# Reading a Nanobody Interface on a Bacterial Response Regulator

One arginine gives this site its character: a positive charge on a helix, beside small and greasy side chains and a strand with exposed backbone. How should a binder meet all three? The target is the acetoacetate metabolism regulator of Escherichia coli, a two-component response regulator; the sequence shown may be one domain of it.

Target sequence: MTAINRILIVDDEDNVRRMLSTAFALQGFETNCANNGRTALHLFADIHPDVVLMDIRMPRWTASRH

The binder is a nanobody, a single antibody domain that usually grips its target with three loops, CDR1 to CDR3.

Starting nanobody: QVQLQESGGGLVQAGGSLRLSCTYSGQTSSIDLLGWFRQAPGKERETVATIYTDDGSTQYADAVKGRFTISRDNAKDTVYLEMNSLKPEDTAVYYCASVMRSRSGLWRRNWGQGTQVTVSS

Structure prediction before any mutation:
């Protein structure tokens, strides 16, 4: 499968990061999160995400579901 | 690692009630989210209800709001699904799920084995 498996969520609000990370994990993705761009760059290099979701105030989802 | 074991399923008439239990063991302090899913024959597995372990906040699928209640007994390492006003449409295998960080630092989902709920008309 060439599907998206790993998602990095970048958002400065704690509740948004936790909610999105756990919601995507419930759908079968592997997830991690960062609260700023510097940490996100370090995590990007470490986890090799397939998708990065940034600065999501109101959810507009473009990531595929599985 | 966390193991999940469901129980409490069975056959019940429409309008009846059941309570499902899911006992979790292993690295239980690492669990961030617990939930119930269901899968009817020929359909995809769908979310029913979830509960966060830190503040107890809950979410429900629209189809079960007002009828189902998720709750947690931390002393018994058990999450419950109280199902009232059951309908034939609720017939499914119900699965317990957990979300926790793995050793790699990534959140991942784990499944239980499932318990059958059958609601007759």
């Amino acid at each position: 499968m060439t599907a998206i498996n790993r998602i990095l969520i970048v958002d400065d609000e704690d509740n948004v990061r936790r909610m999105l990370s756990t919601a995507f994990a419930l759908q079968g993705f592997e997830t991690n999160c960062a609260n700023n761009g510097r940490t996100a760059l370090h995590l990007f290099a470490d986890i090799h995400p397939d998708v990065v979701l940034m600065d999501i105030r109101m959810p507009r989802w473009t990531a595929s579901r599985h | 690692q966390v193991q999940l074991q469901e129980s409490g399923g069975g056959l019940v008439q429409a309008g009846g009630s059941l309570r499902l239990s899911c006992t979790y063991s292993g690295q239980t302090s690492s669990i961030d989210l617990l939930g119930w899913f269901r899968q009817a024959p020929g359909k995809e597995r769908e979310t029913v209800a979830t509960i966060y372990t830190d503040d107890g906040s809950t979410q429900y699928a629209d189809a079960v709001k007002g009828r189902f209640t998720i709750s947690r007994d931390n002393a018994k390492d058990t999450v419950y699904l109280e199902m009232n006003s059951l309908k034939p449409e609720d017939t499914a295998v119900y699965y317990c799920a957990s979300v926790m960080r793995s050793r790699s630092g990534l959140w991942r989902r784990n499944w239980g084995q499932g318990t059958q709920v059958t609601v007759s008309s």

Numbering runs sequentially along each chain. The structures are computed, and so are the outcomes: each binding change reflects how a structure prediction model scores that mutant's interface, not a measurement.

The arginine is the target's Arg18. In the starting model, the binder's Asp54 and Asp55 in CDR2 form salt bridges with it, and Tyr52 packs on it. Further along the helix, Leu33 of CDR1, Phe37 of the framework and Val99 of CDR3 cover the target's Thr22, Ala25 and Leu26. The rest of CDR3 runs beside the target's strand, residues 30 to 34, where Trp107 pairs backbone to backbone with Thr31.

Each mutant below is compared with the working design, the best one so far. A replacement is carried forward only if its mutant ranks better.

## 1. Ser104, Trp107 and Arg109

Q: Three CDR3 replacements arrive together: Ser104 to Arg, Trp107 to Ala and Arg109 to Ala. What happens?

A: The mutant is predicted to improve binding, and all three replacements enter the working design. Trp107 packs on the target's Ser21, Asn32 and Cys33; Ala107 gives that up but keeps the backbone pairing with Thr31. Arg109 loses its side-chain hydrogen bond to the backbone of Leu26, while Ala109 packs on Ala25 and Leu26. Arg104 only grazes Cys33. Elsewhere, the binder's Asp32 gains a salt bridge with Arg18, while Tyr52 loses its contacts with Thr22. The added charge pairing may help, but no single replacement can take the credit.

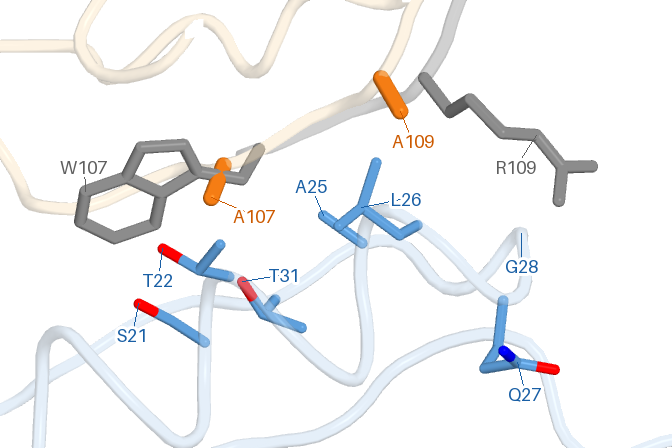
Close-up of Trp107 to Ala and Arg109 to Ala, with the old side chains gray, the new ones orange, and the target's Ser21, Thr22, Ala25, Leu26, Gln27, Gly28 and Thr31 blue. Here and below, any dashes link polar atoms that lie close in one sampled model; a bond that most other predictions lack is treated as absent in the text.

## 2. Tyr52 to Asp

Q: Tyr52 in CDR2 lies against the target's Arg18. Does replacing Tyr52 with Asp help?

A: No, this mutant ranks worse, so Tyr52 stays. Asp52 does form a salt bridge with Arg18, but the neighboring Asp54 loses its own. The likely reason is that the charge pairing is merely moved, while the tyrosine's aromatic packing is lost.

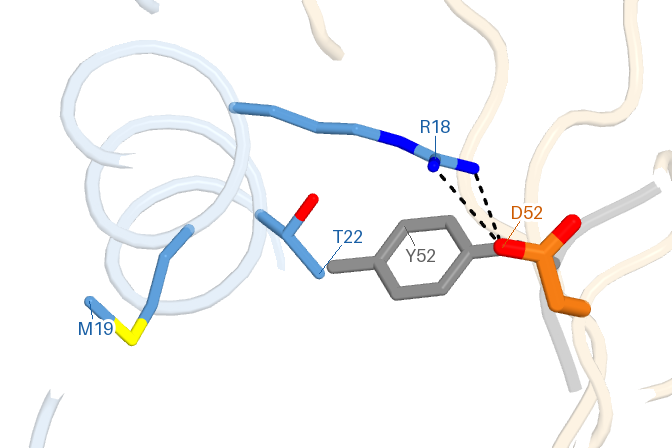
Close-up of Tyr52 to Asp, with the target's Arg18, Met19 and Thr22.

## 3. Ala107 to Tyr

Q: Position 107 in CDR3 now carries a small alanine beside the target's strand. What does Ala107 to Tyr do?

A: Predicted binding is essentially unchanged, and the working design keeps Ala107. Tyr107 packs on Ser21 and retains the backbone pairing with Thr31. Meanwhile the binder's Arg101 moves away from Arg18, giving up its packing there and a hydrogen bond to Ser21. The new aromatic contact is probably offset by what Arg101 loses.

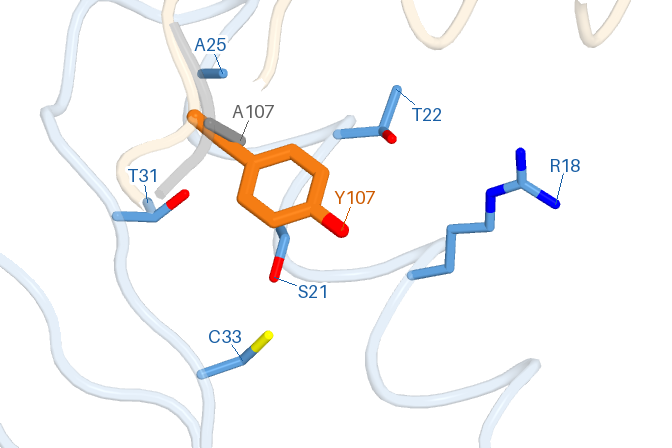
Close-up of Ala107 to Tyr, with the target's Arg18, Ser21, Thr22, Ala25, Thr31 and Cys33.

## 4. Tyr52 to Glu

Q: Glutamate carries the same charge as aspartate on a longer side chain. How does Tyr52 to Glu fare?

A: It is predicted to impair binding, and Tyr52 remains in place. Glu52 forms a salt bridge with Arg18, yet Asp54 again drops out of its own. As with aspartate, a second acid here seems to compete for one arginine rather than add to the grip, and the aromatic ring is gone.

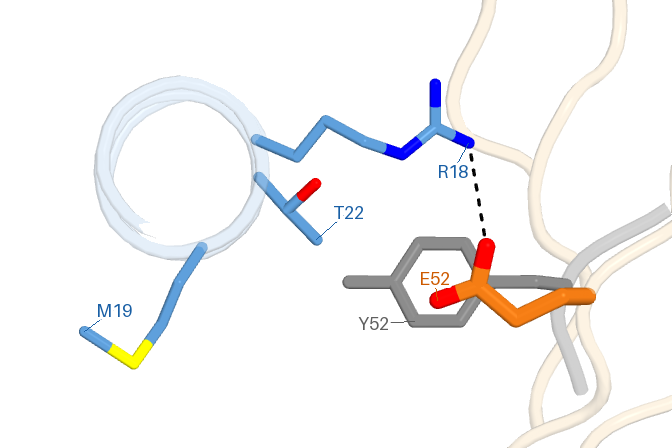
Close-up of Tyr52 to Glu, with the target's Arg18, Met19 and Thr22.

## 5. Leu33 to Phe

Q: Leu33 in CDR1 sits near the target's Thr22. Does the larger, aromatic side chain of Leu33 to Phe change the ranking?

A: Hardly at all; the mutant ranks level with the working design, which keeps Leu33. The leucine has only light contact with Thr22, whereas Phe33 packs on both Thr22 and Leu26. Val99 also gains packing on Ala25, and Arg108 on Glu30, but Arg101 loses its packing on Arg18. The extra contact surface brings no predicted gain, perhaps because of that loss.

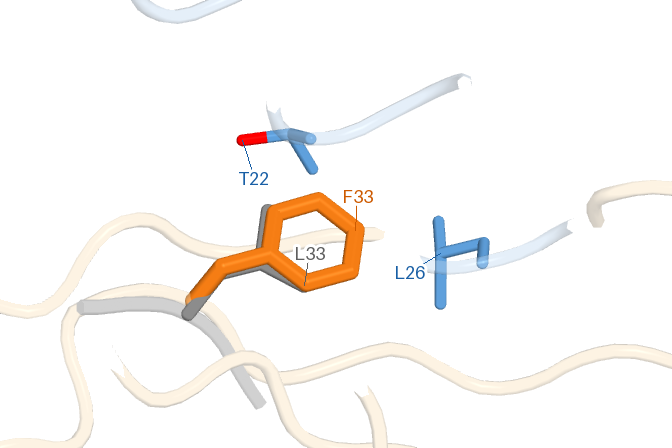
Close-up of Leu33 to Phe, with the target's Thr22 and Leu26.

## 6. Leu106 to Tyr

Q: Leu106 in CDR3 packs on the target's Glu30 and Asn32. What follows from Leu106 to Tyr?

A: Binding is predicted to improve, and Tyr106 joins the working design. It packs on Ser21, Thr22 and Cys33, and its backbone hydrogen-bonds with Thr31. Nearby, Arg104 pairs backbone to backbone with Cys33 and packs on Leu43. Arg101 gives up its contacts with Arg18, Ser21 and Thr22. A plausible reason is that tyrosine, both aromatic and polar, suits this mixed patch better than a purely greasy leucine.

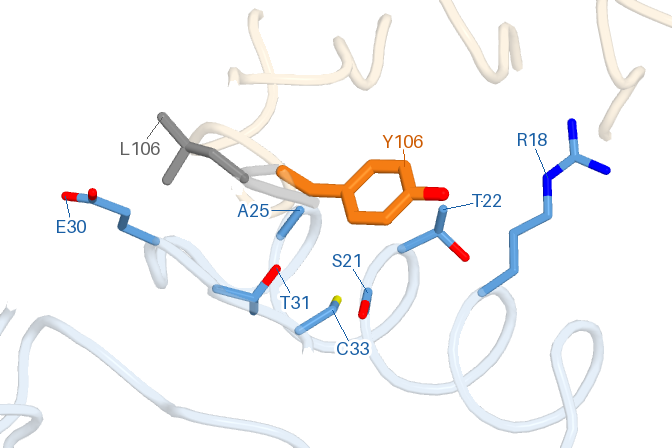
Close-up of Leu106 to Tyr, with the target's Arg18, Ser21, Thr22, Ala25, Glu30, Thr31 and Cys33.

## 7. Tyr52, Ser102 and Arg104

Q: One mutant combines Tyr52 to Phe in CDR2 with Ser102 to Arg and Arg104 to Glu in CDR3. Where does it rank?

A: About level with the working design, so none of the three is kept. Phe52 still packs on Arg18 and adds Met19. Arg102 gains a salt bridge with the target's Glu30, while Glu104 loses the one Arg104 makes with Asp46. Glu104 keeps the backbone pairing with Cys33 and the packing on Leu43. One charge pair may simply replace another, though the separate effects cannot be told apart.

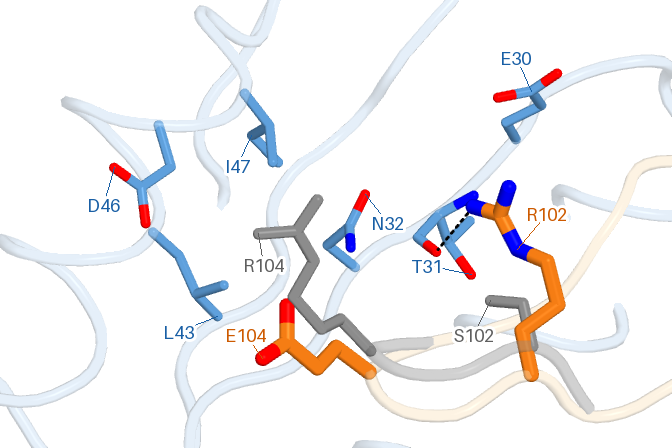
Close-up of Arg104 to Glu and Ser102 to Arg, with the target's Glu30, Thr31, Asn32, Leu43, Asp46 and Ile47.

## 8. Asp54 to Trp

Q: Asp54 in CDR2 faces the target's Arg18. Can Asp54 to Trp serve as well?

A: The mutant ranks worse, and Asp54 stays. Trp54 packs on Arg18 but cannot form the salt bridge that Asp54 makes. Asp32 loses its salt bridge with Arg18 too, and Tyr52 shifts its packing from Arg18 to Met19. The simplest inference is that aromatic packing does not repay the lost charge pairing.

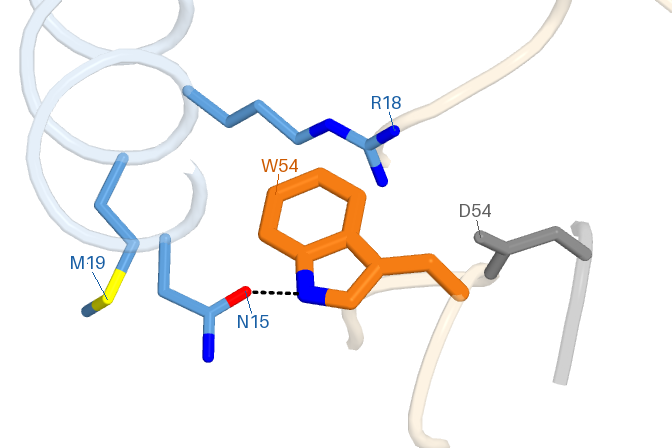
Close-up of Asp54 to Trp, with the target's Asn15, Arg18 and Met19.

## 9. Ala109 to Gly

Q: Ala109, late in CDR3, packs on the target's Leu26. Does Ala109 to Gly, which removes the side chain, matter?

A: Not noticeably: predicted binding holds steady, and Ala109 is retained. Gly109 loses the packing on Leu26 but keeps the backbone pairing with Ala25. That small methyl contact therefore appears to contribute little.

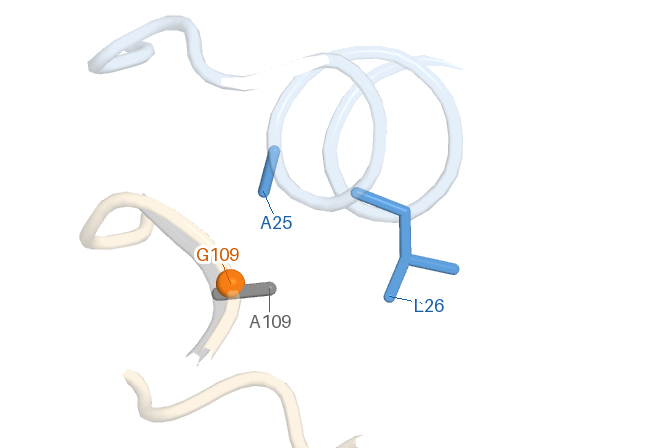
Close-up of Ala109 to Gly, with the target's Ala25 and Leu26.

## 10. Ala107 to Gly

Q: In the current model, Ala107 has only slight contact with the target's Ala25 and Phe29. What does Ala107 to Gly do?

A: It is predicted to impair binding, so the alanine stays. Gly107 shows the same slight contacts with the same two residues, and nothing else in the interface is seen to change. The contacts do not explain this result.

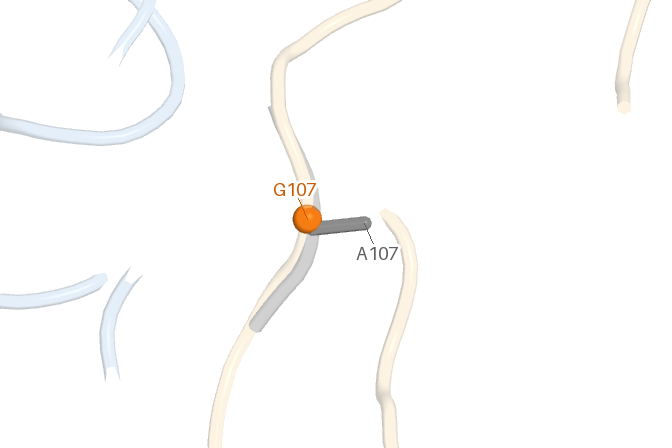
Close-up of Ala107 to Gly, with no target residue close enough to be drawn.

## 11. Asp54, Ala97 and Arg104

Q: Asp54 to Lys in CDR2 comes together with Ala97 to Ile and Arg104 to Ser in CDR3. How does this mutant rank?

A: Far worse, and the working design is unchanged. Lys54 has no lasting contact, so the salt bridge with Arg18 is gone. Ile97 packs on Leu26, but Ser104 only brushes Cys33, and the whole binder settles differently. Phe37 leaves Leu26, Tyr52 leaves Arg18, and the framework's Arg45 makes new contacts around Leu26 and Gln27. Placing a positive lysine near a positive arginine is a likely problem, though the three replacements are not separated here.

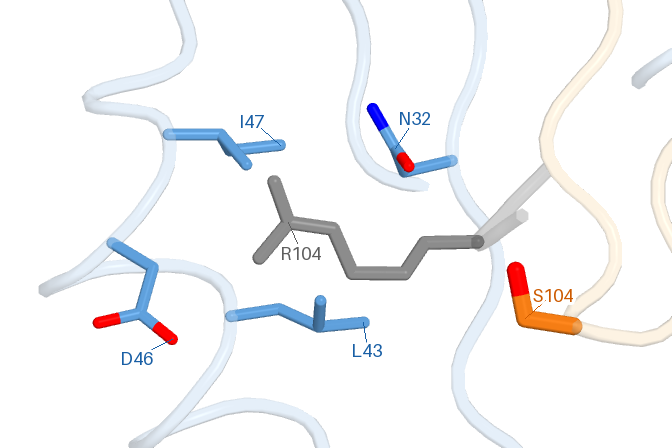
Close-up of Arg104 to Ser, with the target's Asn32, Leu43, Asp46 and Ile47.

## 12. Arg104 to Ser

Q: Now Arg104 to Ser is made alone. Is the arginine's side chain needed?

A: Apparently not, since the mutant ranks about the same; Arg104 nevertheless stays. The packing on Leu43 and the salt bridge with Asp46 disappear, but Ser104 hydrogen-bonds to Asn32 and keeps the backbone pairing with Cys33. The small polar side chain may compensate for the lost charge.

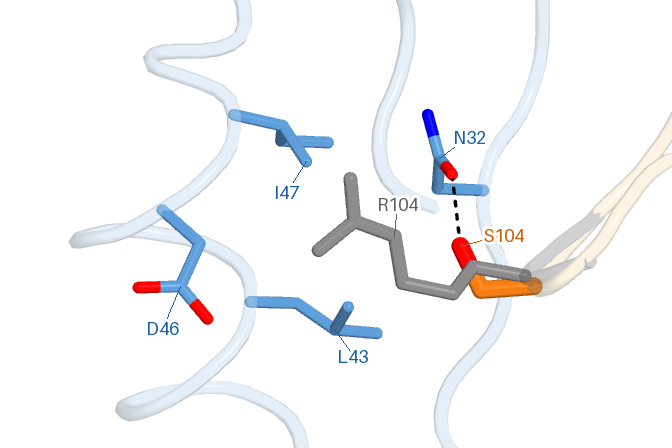
Close-up of Arg104 to Ser, with the target's Asn32, Leu43, Asp46 and Ile47.

## 13. Tyr52, Gly105 and Arg108

Q: Tyr52 to Ile in CDR2 joins Gly105 to Asp and Arg108 to Gln in CDR3. What is the outcome?

A: Binding is predicted to suffer badly, and all three are dropped. Ile52 barely reaches Arg18. Asp105 packs on Cys33. Gln108 loses the arginine's hydrogen bonds to Asn5 and the backbone of Gly28, along with its packing on Gly28, Phe29 and Glu30. Arg104 also loses its backbone pairing with Cys33. The broad loss of contacts fits the fall, but the share of each replacement is unknown.

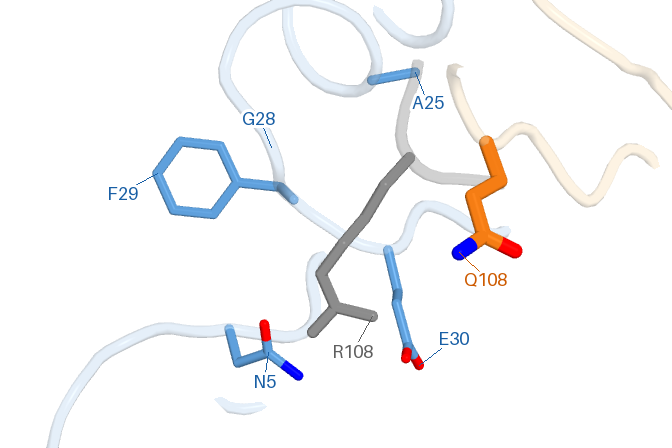
Close-up of Arg108 to Gln, with the target's Asn5, Ala25, Gly28, Phe29 and Glu30.

## 14. Gly105 to Thr

Q: Gly105 in CDR3 lies lightly along the target's Thr31, Asn32 and Cys33. What does Gly105 to Thr bring?

A: This mutant ranks better, and Thr105 enters the working design. It packs on Glu30 and Asn32 and hydrogen-bonds to Asn32. In exchange, Arg104 loses its salt bridge with Asp46, and Tyr106 loses one of its backbone hydrogen bonds to Thr31. A small side chain that can both pack and hydrogen-bond probably suits this polar stretch.

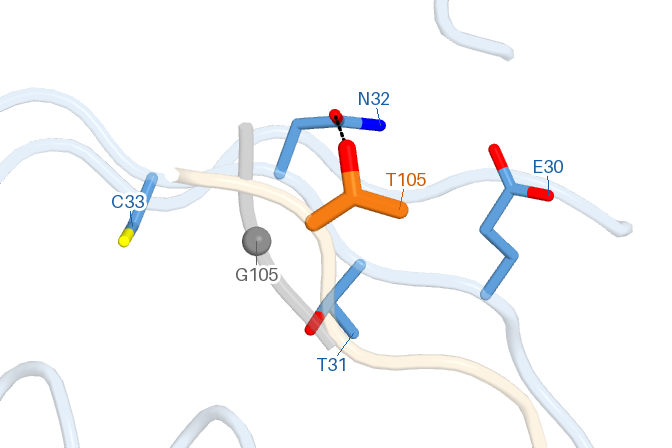
Close-up of Gly105 to Thr, with the target's Glu30, Thr31, Asn32 and Cys33.

## 15. Asp32 to Gly

Q: Asp32 in CDR1 forms a salt bridge with the target's Arg18. What if Asp32 to Gly removes that side chain?

A: The mutant ranks far worse, and Asp32 stays. The model no longer settles on a reliable placement for the binder, so new contacts cannot be read. Losing a negative charge opposite Arg18 is the likely cause.

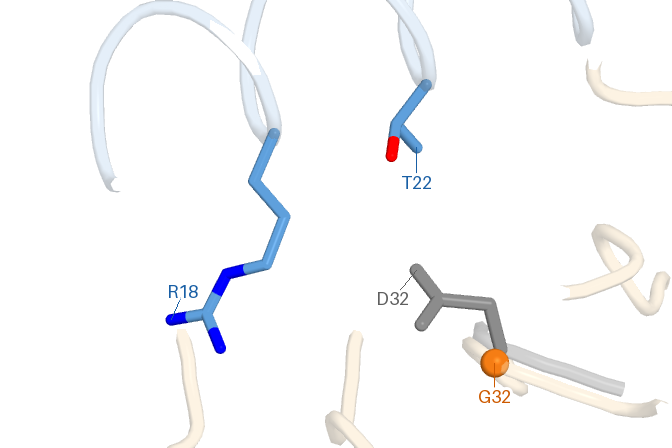
Close-up of Asp32 to Gly, with the target's Arg18 and Thr22.

## 16. Met100 to Ile

Q: Met100 in CDR3 has no lasting contact with the target. Is Met100 to Ile therefore neutral?

A: No, it is predicted to impair binding, and Met100 is kept. Ile100 does not touch the target either, but its surroundings change: Leu33 loses packing on Thr22, and Val99 loses packing on Thr22 and Ala25. Arg101 moves close to Arg18, a like charge, and hydrogen-bonds to Ser21 and Thr22. The effect is presumably indirect, through the lost nonpolar packing.

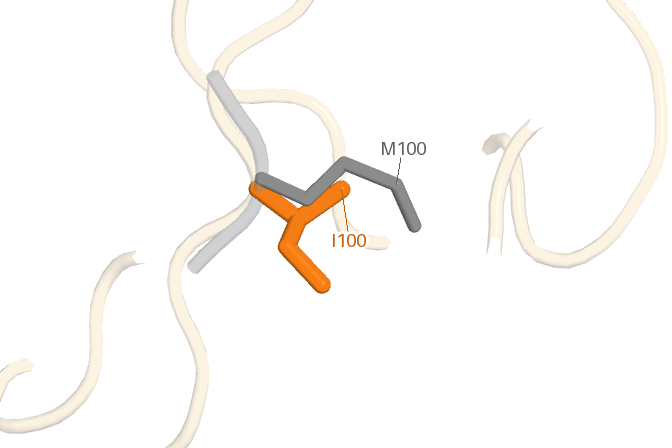
Close-up of Met100 to Ile, with no target residue close enough to be drawn.

## 17. Tyr106 to Phe

Q: Tyr106 to Phe removes only a hydroxyl group from the side chain. How much does that matter?

A: A great deal, according to the model: the mutant ranks far worse, and Tyr106 remains. The binder shifts, and Phe106 packs among Arg6, Ile7, Glu30, Thr31, Asn32, Ile47 and Pro49 instead. Thr105 loses its contacts with Glu30 and Asn32, and Arg104 its backbone pairing with Cys33. Without the polar hydroxyl, the ring may favor greasier surroundings.

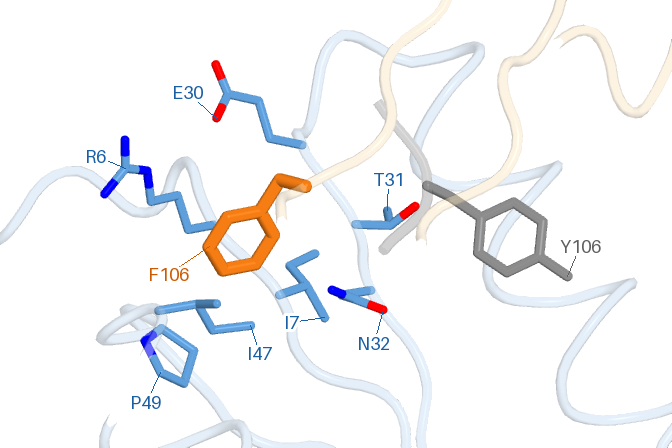
Close-up of Tyr106 to Phe, the old binder laid onto the new pose, with the target's Arg6, Ile7, Glu30, Thr31, Asn32, Ile47 and Pro49.

## 18. Asp32, Arg108 and Ala109

Q: Asp32 to Phe in CDR1 is combined with Arg108 to Ser and Ala109 to Leu in CDR3. Does the interface survive?

A: Not in the prediction, where this mutant ranks far worse and the binder has no dependable placement. The working design keeps Asp32 with its salt bridge to Arg18, Arg108 with its contacts at Gly28 and Phe29, and Ala109 beside Ala25 and Leu26. Loss of the acid at position 32 is a likely contributor, but the other two replacements may matter as well.

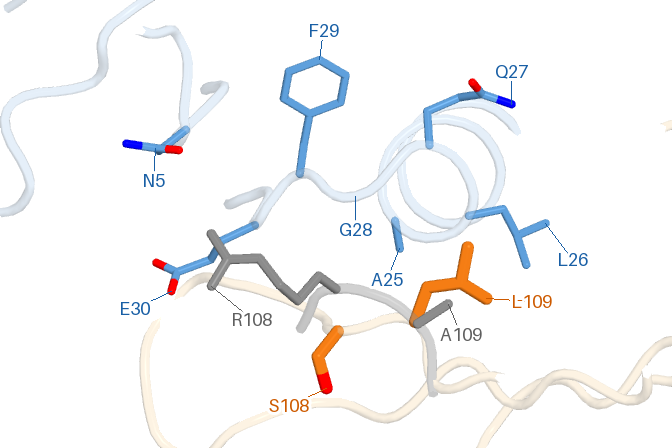
Close-up of Ala109 to Leu and Arg108 to Ser, the variant laid onto the earlier design's pose, with the target's Asn5, Ala25, Leu26, Gln27, Gly28, Phe29 and Glu30.

## What this target wants from a binder

The overall best is the mutant that brought in Thr105. It differs from the start by Arg104, Thr105, Tyr106, Ala107 and Ala109, and is predicted to bind far better, with moderate confidence in its interface.

Final nanobody: QVQLQESGGGLVQAGGSLRLSCTYSGQTSSIDLLGWFRQAPGKERETVATIYTDDGSTQYADAVKGRFTISRDNAKDTVYLEMNSLKPEDTAVYYCASVMRSRRTYARANWGQGTQVTVSS

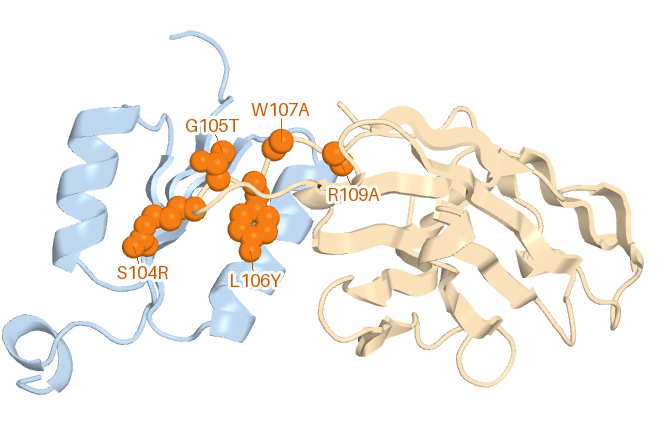
The whole final complex, with the target pale blue, the binder pale orange, and the side chains that differ from the start shown as orange spheres.

The predictions favor acids at binder positions 32 and 54, facing the target's Arg18. Glycine at 32 and tryptophan at 54 both rank worse, and lysine at 54 appears only in a failing combination. At 52, keep an aromatic: tyrosine outranks both acids, and phenylalanine is tolerated in a mixed mutant.

Along the target's strand, they favor threonine over glycine at 105, and tyrosine over leucine or phenylalanine at 106. Position 107 accepts alanine or tyrosine but not glycine. Position 104 is forgiving: serine does as well as arginine.

Against Thr22, Ala25 and Leu26, the nonpolar Leu33, Phe37 and Val99 supply the packing. Phenylalanine also serves at 33, and alanine or glycine at 109. Keeping Met100 is favored although it does not touch the target. Arg108 is worth keeping for its contacts at Gly28 and Phe29, with some doubt, since it is replaced only alongside other residues.

Above all, avoid removing the acid opposite Arg18, and do not assume that a greasier side chain makes a better fit beside the strand.